Client: The target is the histone family protein DNA-binding protein from Burkholderiaceae, with this sequence: MNKTELIDHIAQQAEISKAAAGRALEAVIGGVKGTLKKGGSVTLVGFGTFAVGKRTARTGRNPRTGDAIKIKAAKVPKFRPGKALKDALN
The starting design is a minibinder of 85 residues: SGMTAKERVIAFLRELIRAGDAGETKDALLSRTVEQMKAESSNAATKMYFAAALMIPFINPMDDLKDAFREMIDSLENGGDDDDQ

Backbone model:
């Protein structure tokens, strides 16, 4: 559902069909996920890097009950903006 | 207003974190992000919002997604990246 809003925005901005925007978006998402699953990273020059970070083991809380729960260490996706993008924000 | 593009991005990412804390769905967060993209005049800020929009559908659970937003904020506030280009 909400991917539809993003696809519509992409189609409008790129002046392409919604179908083409949808295929492009799925290809980008799939490429990033597949690369991260294999332990790689995806760097887009002028934009940033999608990579795997480590979440360390910690104690969190169940937001519904408030009970403490143990949160295991995991590999989690992250995005880091590159220098050019950060500089352009200043 | 006196907010820079960087400040607007940071404020919006904090808004997404607060929305996640309040129990909003990933669909709602994506909707907020698309609306932010439509309203934004800075190309650099729009790229940051687009990065957030891309992460929302594939990072589970919500706590990990919120952590990804916090890392984006930290990168902008602290300049803590080494030399990724």
């Amino acid at each position: 559902m909400n991917k539809t809003e993003l696809i519509d925005h992409i189609a409008q901005q790129a002046e392409i069909s919604k179908a083409a925007a949808g295929r492009a978006l799925e290809a980008v998402i799939g490429g990033v996920k597949g690369t991260l699953k294999k332990g790689g990273s995806v760097t887009l020059v002028g934009f940033g890097t999608f990579a795997v970070g480590k979440r360390t083991a910690r104690t969190g809380r169940n937001p519904r009950t408030g009970d403490a729960i143990k949160i295991k260490a995991a590999k989690v996706p992250k995005f880091r903006p590159g220098k050019a993008l950060k500089d352009a924000l200043n | 207003s006196g907010m820079t593009a960087k400040e607007r991005v940071i404020a919006f990412l904090r808004e997404l974190i607060r929305a996640g804390d309040a129990g909003e769905t990933k669909d709602a967060l994506l909707s907020r992000t698309v609306e932010q993209m439509k309203a934004e005049s800075s190309n650099a800020a729009t790229k940051m919002y687009f990065a957030a929009a891309l992460m929302i559908p594939f990072i589970n659970p919500m706590d990990d997604l919120k952590d990804a937003f916090r890392e984006m904020i930290d990168s902008l506030e602290n300049g803590g990246d080494d030399d990724d280009q």
The structures and binding effects discussed here are all computed predictions, not measurements.

Client: Explain what K38A + F58L, made together on the starting design, does to the predicted binding. Lys38 is on the binder's helix 2 and Phe58 on its helix 3.

Consultant: It is predicted to impair binding severely, so the starting design remains the incumbent. There, the binder's Phe58 lies against the target's Ile29, Val32, Lys33 and Pro77, while the binder's Lys38 only grazes the target's His9. The candidate has no trustworthy predicted placement, so its new contacts can't be read. Both mutations remove side-chain bulk, but nothing here says which one does the harm.

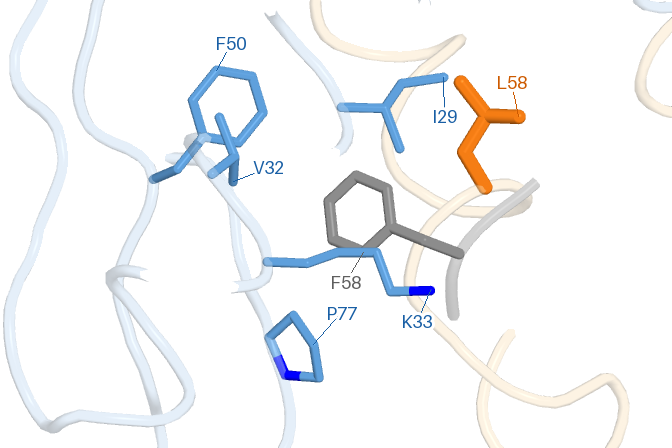
Close-up of F58L on the binder, with the old side chain in gray, the new one in orange, and the target's Ile29, Val32, Lys33, Phe50 and Pro77 in blue. The close-ups each come from a single predicted structure, whose polar contacts are dashed; the description keeps to bonds found in a majority of the models.

Client: With A51L, in the middle of the binder's helix 3, is predicted binding to the target tightened or loosened?

Consultant: Loosened, by the look of it, and by a large margin; the starting design stays. The binder's Ala51 sits against two aromatic residues of the target, Phe47 and Phe79. With leucine, the model no longer settles on a reliable placement. A likely reason is size: leucine needs more room than alanine, and this spot may not have it.

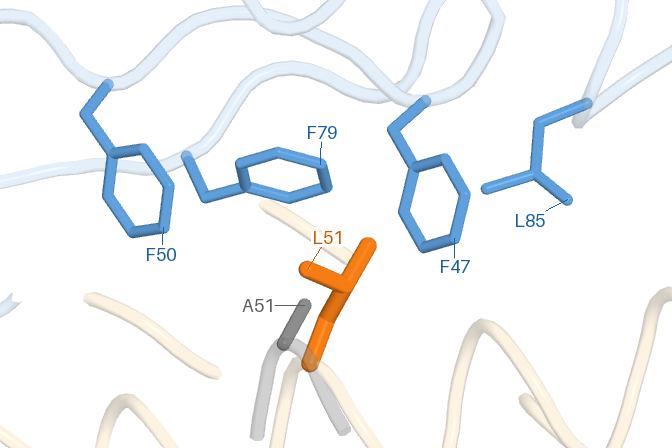
Close-up of A51L on the binder, with the target's Phe47, Phe50, Phe79 and Leu85.

Client: True or false: with P61D, in the loop after the binder's helix 3, the binder is no longer predicted to bind the target as well as the running best.

Consultant: False; it is predicted to bind better now, and P61D is carried forward in the new incumbent. The direct contacts don't explain why, since neither Pro61 nor Asp61 holds a steady one. Nearby, the binder's Met55 gains the target's Phe50 and Pro77, while the binder's Met37 lets go of the target's His9. An added negative charge may suit a target rich in lysine and arginine, but that is only an inference.

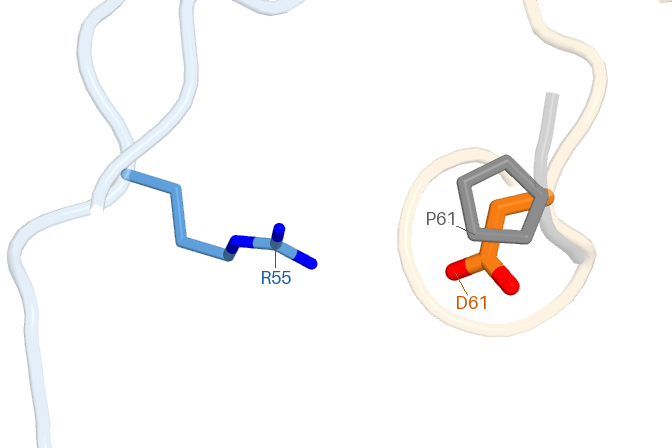
Close-up of P61D on the binder, with the target's Arg55.

Client: What's P57L likely to do to predicted binding? Pro57 is near the end of the binder's helix 3.

Consultant: Likely diminish it, and greatly, so the P61D design stays the incumbent. The binder's Pro57 rests on the target's Ile29, and its backbone hydrogen-bonds to the target's Lys33. The leucine candidate has no dependable predicted placement. Both side chains are greasy, so lost hydrophobicity is a poor explanation; leucine's greater flexibility may matter more.

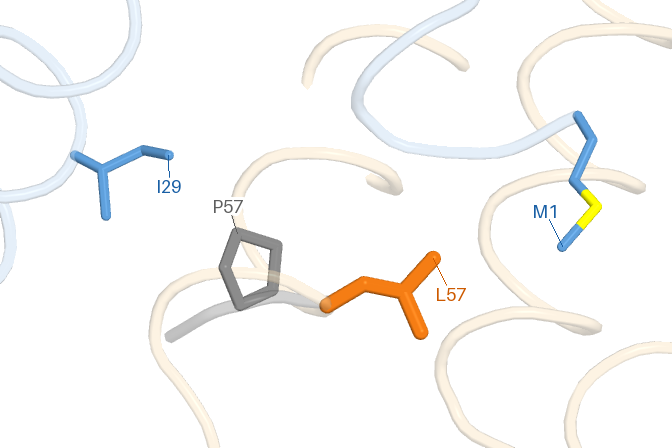
Close-up of P57L on the binder, with the target's Met1 and Ile29.

Client: Explain what A68Q + D81G does to predicted binding. Ala68 is on the binder's helix 4 and Asp81 in its C-terminal tail.

Consultant: It is predicted to enhance binding, and both mutations join P61D in the new incumbent. The binder's Ala68 only brushes the target's Pro77. Gln68 lies against the target's Lys78 and Phe79, and its side chain hydrogen-bonds to the backbone of Phe79. The binder's Glu71 also gains a salt bridge with the target's Lys78. Residue 81 has no steady contact before or after. Glutamine's length and polarity plausibly help, but the two mutations arrive together, so the credit can't be assigned.

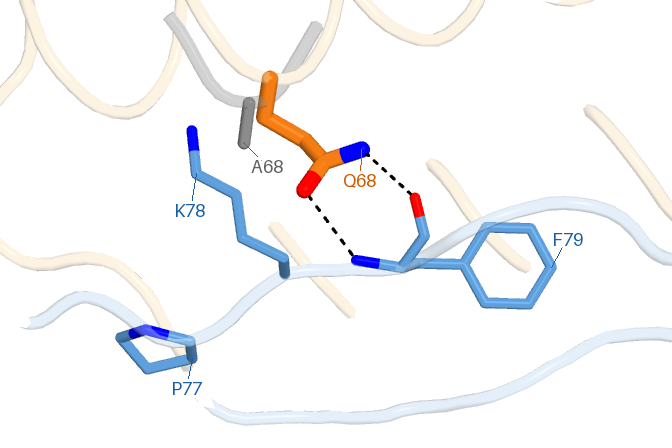
Close-up of A68Q on the binder, with the target's Pro77, Lys78 and Phe79.

Client: With F50L + L76H, on the binder's helices 3 and 4, is predicted binding tightened or loosened?

Consultant: Loosened, by the look of it, so the incumbent holds. The binder's Phe50 packs against the target's Leu6 and Ile10; Leu50 touches the target's Phe47 instead. His76 keeps the contacts Leu76 had, with the target's Lys86 and Leu89. The binder's Ala53 also loses the target's Leu6, and its Ser75 loses a hydrogen bond to Lys86. The smaller side chain at 50 may fill its greasy site less well, though no candidate separates the two mutations.

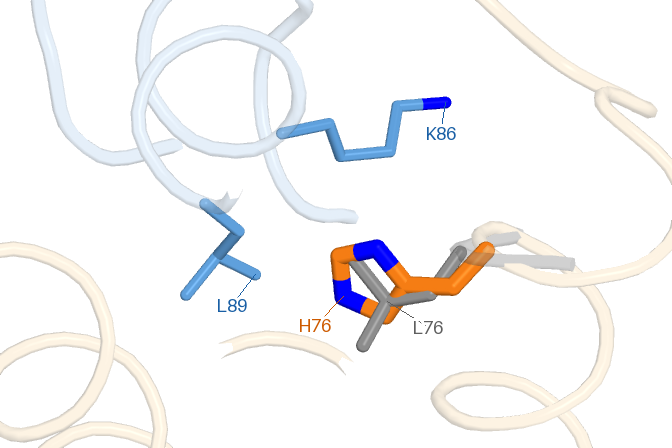
Close-up of L76H on the binder, with the target's Lys86 and Leu89.

Client: True or false: with S75D, on the binder's helix 4, the binder is no longer predicted to bind as well as the running best.

Consultant: False; it is predicted to bind just as well, though with no gain to justify replacing the incumbent. The binder's Ser75 hydrogen-bonds to the target's Lys86. Asp75 makes a salt bridge with that same lysine and also touches the target's Pro81. Meanwhile, the binder's Pro57 loses the target's Met1. Swapping one polar partner for another may simply leave the balance where it was.

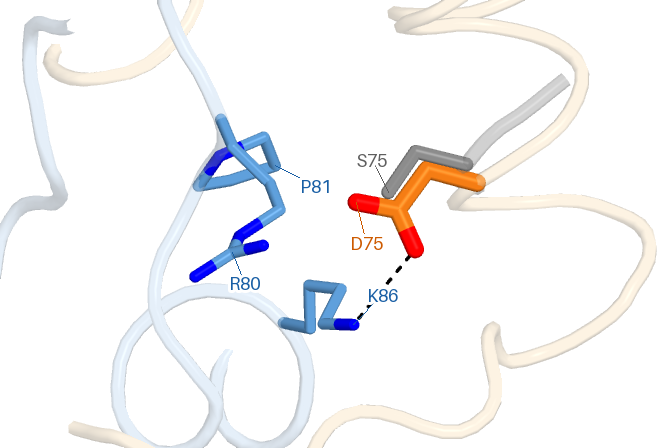
Close-up of S75D on the binder, with the target's Arg80, Pro81 and Lys86.

Client: What's A51M, also on helix 3, likely to do to predicted binding?

Consultant: Likely diminish it, by a large margin; the incumbent keeps Ala51. Met51 still touches the target's Phe47 and Phe79 and even adds Phe50. Elsewhere, though, the binder's Val34 and Met37 both lose the target's Leu6, and its Phe58 loses the target's Pro77. The longer side chain may be gaining its own contact by pushing its neighbors out of theirs.

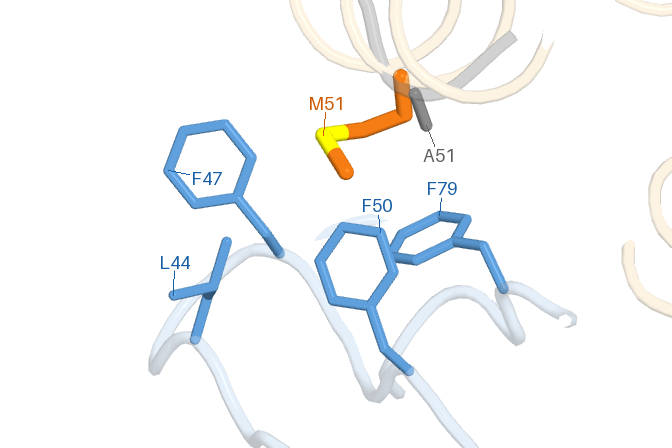
Close-up of A51M on the binder, with the target's Leu44, Phe47, Phe50 and Phe79.

Client: Explain what P57L does to predicted binding when it is made on the present incumbent.

Consultant: It is predicted to impair binding severely here too, so Pro57 stays. In this incumbent the binder's proline packs against the target's Met1, whereas Leu57 finds no steady partner and the whole predicted pose shifts. The binder's Lys38 picks up the target's His9, but its Met37 loses Leu6 and its Ala44 loses Ala88. As before, proline's rigidity may be what counts, though the contacts don't prove it.

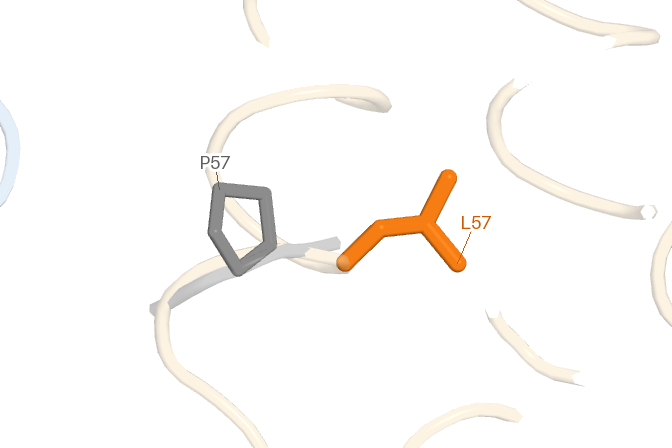
Close-up of P57L on the binder, with the old binder laid onto the new pose and no target residue near enough to be drawn.

Client: With K26Q + K47R, on the binder's helices 2 and 3, is predicted binding tightened or loosened?

Consultant: Seemingly neither, so the incumbent stands. Gln26 keeps Lys26's contact with the target's Met1, and Arg47 keeps Lys47's contacts with the target's Phe47 and Leu85. Around them, the binder's Leu30 gains the target's Lys3 while its Met72 loses Phe79. The likely reason for the even result is that both new side chains are long and polar like the old ones, and so can fill the same roles.

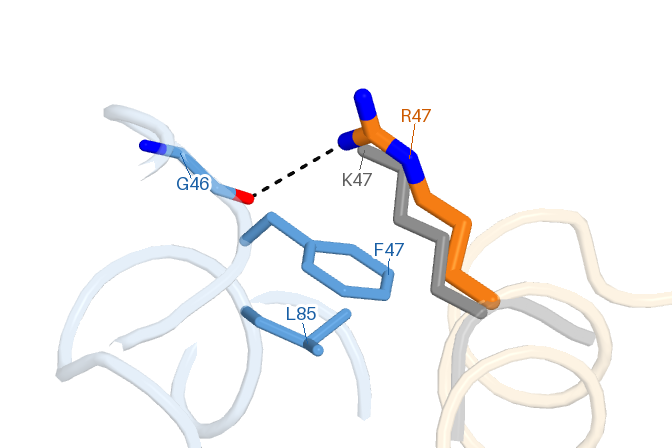
Close-up of K47R on the binder, with the target's Gly46, Phe47 and Leu85.

Client: True or false: with A51R, the binder is no longer predicted to bind the target as well as the running best.

Consultant: True, it is predicted to bind much less well, and the incumbent is unchanged. Alanine's contacts with the target's Phe47 and Phe79 can't be compared with arginine's, because the candidate has no reliable predicted placement. Arginine is both large and charged, an unpromising combination for a small space beside two aromatic rings.

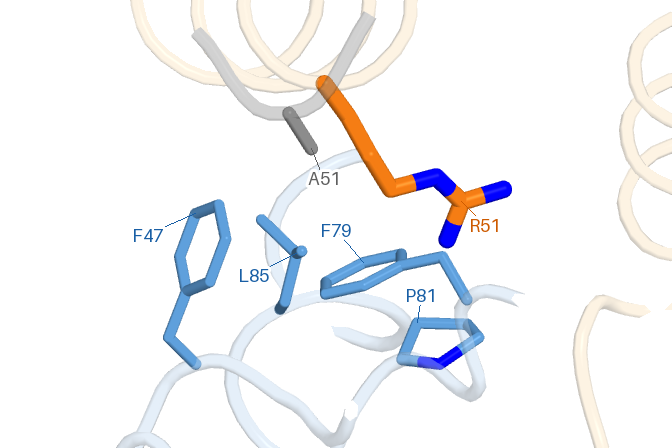
Close-up of A51R on the binder, with the target's Phe47, Phe79, Pro81 and Leu85.

Client: What's L54T, on the binder's helix 3, likely to do to predicted binding?

Consultant: Likely diminish it, and greatly, so Leu54 stays in the incumbent. That is more than the direct contacts would suggest: Leu54 only lightly meets the target's Leu25 and Phe50, and Thr54 still packs on Phe50. The binder's Ile56 and Pro57 do both lose the target's Met1. Threonine is smaller and more polar than leucine, which may suit this greasy stretch poorly.

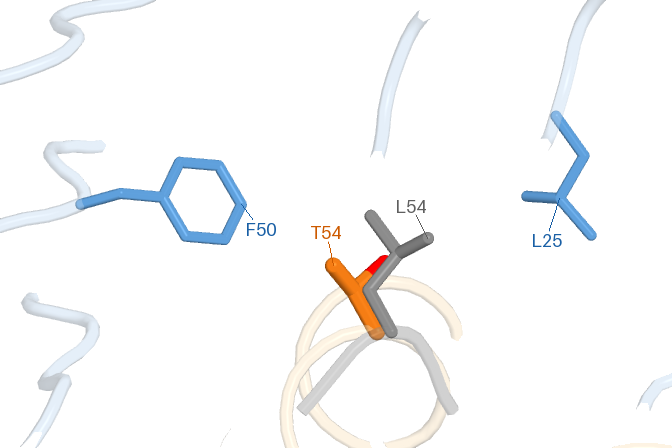
Close-up of L54T on the binder, with the target's Leu25 and Phe50.

Client: Explain what A44S, near the start of the binder's helix 3, does to predicted binding.

Consultant: It is predicted to leave binding about unchanged, so the incumbent remains. Ser44 keeps alanine's contacts with the target's Ala88 and Leu89, and its side chain adds a hydrogen bond to the backbone of Ala88. Against that, the binder's Asp67 loses its salt bridge with the target's Arg58. Serine is nearly as small as alanine, which probably explains why it fits.

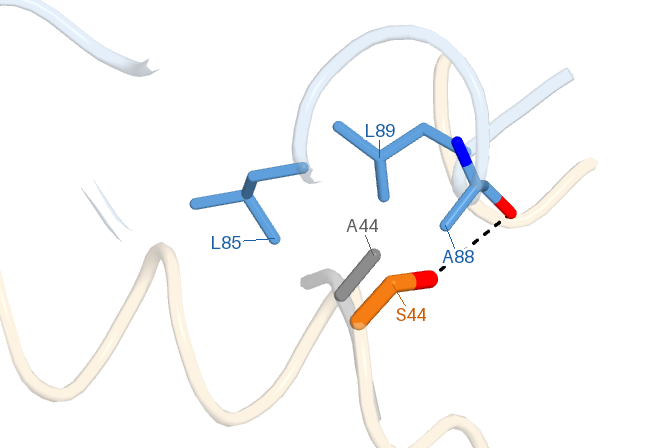
Close-up of A44S on the binder, with the target's Leu85, Ala88 and Leu89.

Client: With A51I, is predicted binding to the target tightened or loosened?

Consultant: Loosened, by the look of it, and heavily; the incumbent still carries Ala51. Ile51 touches the same two target residues as alanine, Phe47 and Phe79. Yet the binder's Ile56 loses the target's Met1, and its Met72 loses Phe79. Keeping the local contacts isn't enough, and the extra bulk is again the plausible culprit.

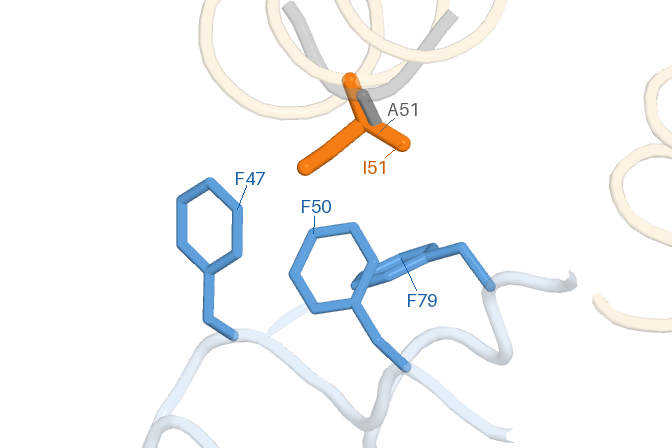
Close-up of A51I on the binder, with the target's Phe47, Phe50 and Phe79.

Client: True or false: with Q68I, on the binder's helix 4, the binder is no longer predicted to bind as well as the running best.

Consultant: True, it is predicted to bind less well, so Gln68 stays. Ile68 still packs on the target's Lys78 but loses Phe79, along with the hydrogen bond to that residue's backbone. The binder's Asp64 also drops its contact with the target's Val76. Isoleucine can't form a side-chain hydrogen bond, which is a likely part of the cost.

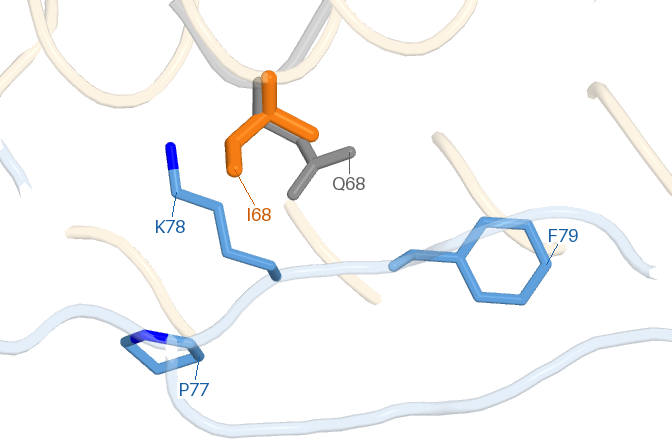
Close-up of Q68I on the binder, with the target's Pro77, Lys78 and Phe79.

Client: What's D67I, the residue next door on helix 4, likely to do to predicted binding?

Consultant: Likely nothing much, so the incumbent keeps Asp67. The aspartate's salt bridge with the target's Arg58 disappears, and Ile67 only skims the target's Lys78. The binder's Glu71 loses its packing on Lys78, but Leu30 gains the target's Lys3 and Lys38 gains His9. The salt bridge probably contributes little, or those gains offset its loss.

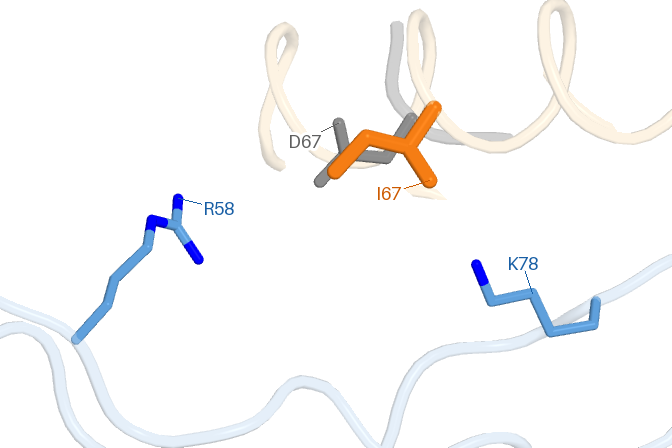
Close-up of D67I on the binder, with the target's Arg58 and Lys78.

Client: Explain what S75L, on the binder's helix 4, does to predicted binding.

Consultant: It is predicted to leave binding about unchanged, and the incumbent stays. Leu75 gives up serine's hydrogen bond to the target's Lys86 and packs on the target's Arg80 and Pro81 instead. The binder's Met72 loses the target's Phe79, and its Asp67 loses Arg58. New greasy contact may roughly pay for the lost polar one.

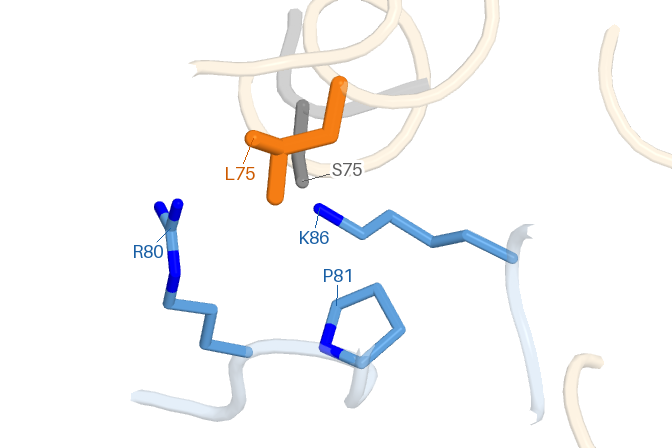
Close-up of S75L on the binder, with the target's Arg80, Pro81 and Lys86.

Client: With F58L alone, on the present incumbent, is predicted binding tightened or loosened?

Consultant: Tightened, by the look of it, and F58L is carried forward in a new incumbent. Leu58 keeps the target's Val32, Lys33 and Phe50 but gives up Ile29 and Pro77. In return, the binder's Pro57 gains Ile29, Leu30 gains Lys3, and Lys38 gains His9. A smaller side chain may let its neighbors settle closer. The earlier failure of K38A + F58L therefore can't be pinned on F58L in general; losing Lys38 or the different background may have mattered.

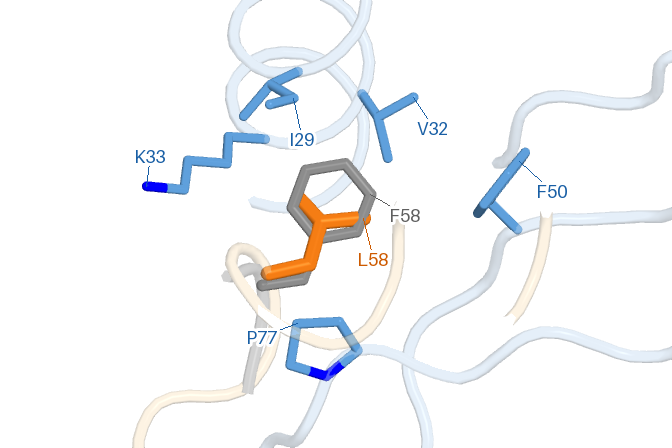
Close-up of F58L on the binder, with the target's Ile29, Val32, Lys33, Phe50 and Pro77.

Client: Which design ends up best?

Consultant: The last incumbent, which carries P61D, A68Q, D81G and F58L and is predicted to bind far better than the starting design. Its sequence is: SGMTAKERVIAFLRELIRAGDAGETKDALLSRTVEQMKAESSNAATKMYFAAALMIPLINDMDDLKDQFREMIDSLENGGGDDDQ

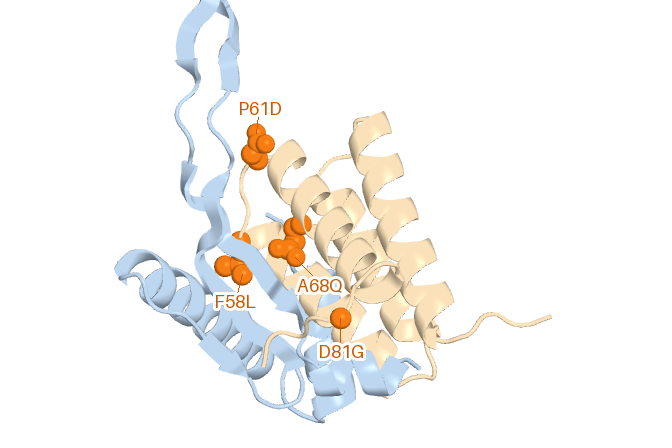
The whole final complex, with the target in pale blue, the binder in pale orange, and the side chains that differ from the start as orange spheres.

Client: So what does this target want from a binder?

Consultant: The predictions favor a closely fitted, greasy helix 3. Position 51, facing the target's Phe47 and Phe79, should stay small: leucine, methionine, isoleucine and arginine all fare far worse than alanine. Proline is favored at 57 over leucine on both backgrounds tried, and leucine at 54 over threonine. At 58, leucine beats phenylalanine in the later background. Phe50 looks worth keeping against the target's Leu6 and Ile10, though its only test came paired with L76H.

On helix 4, position 68 favors a side chain that can both pack on the target's Phe79 and hydrogen-bond to its backbone; glutamine does better than isoleucine there. Acids also suit this basic surface: in the final model, the binder's Asp64 pairs with the target's Arg55, Glu71 with Lys78, and Asp84 with Arg80. None of those three was varied, however, and losing Asp67's salt bridge cost little.

Some positions are forgiving. Serine matches alanine at 44, aspartate and leucine both match serine at 75, and K26Q + K47R changes little as a pair. What to avoid is bulk at 51, leucine at 57, and judging a mutation by its own contacts alone: Met51 and Ile51 both keep alanine's contacts, yet are predicted to bind far less well.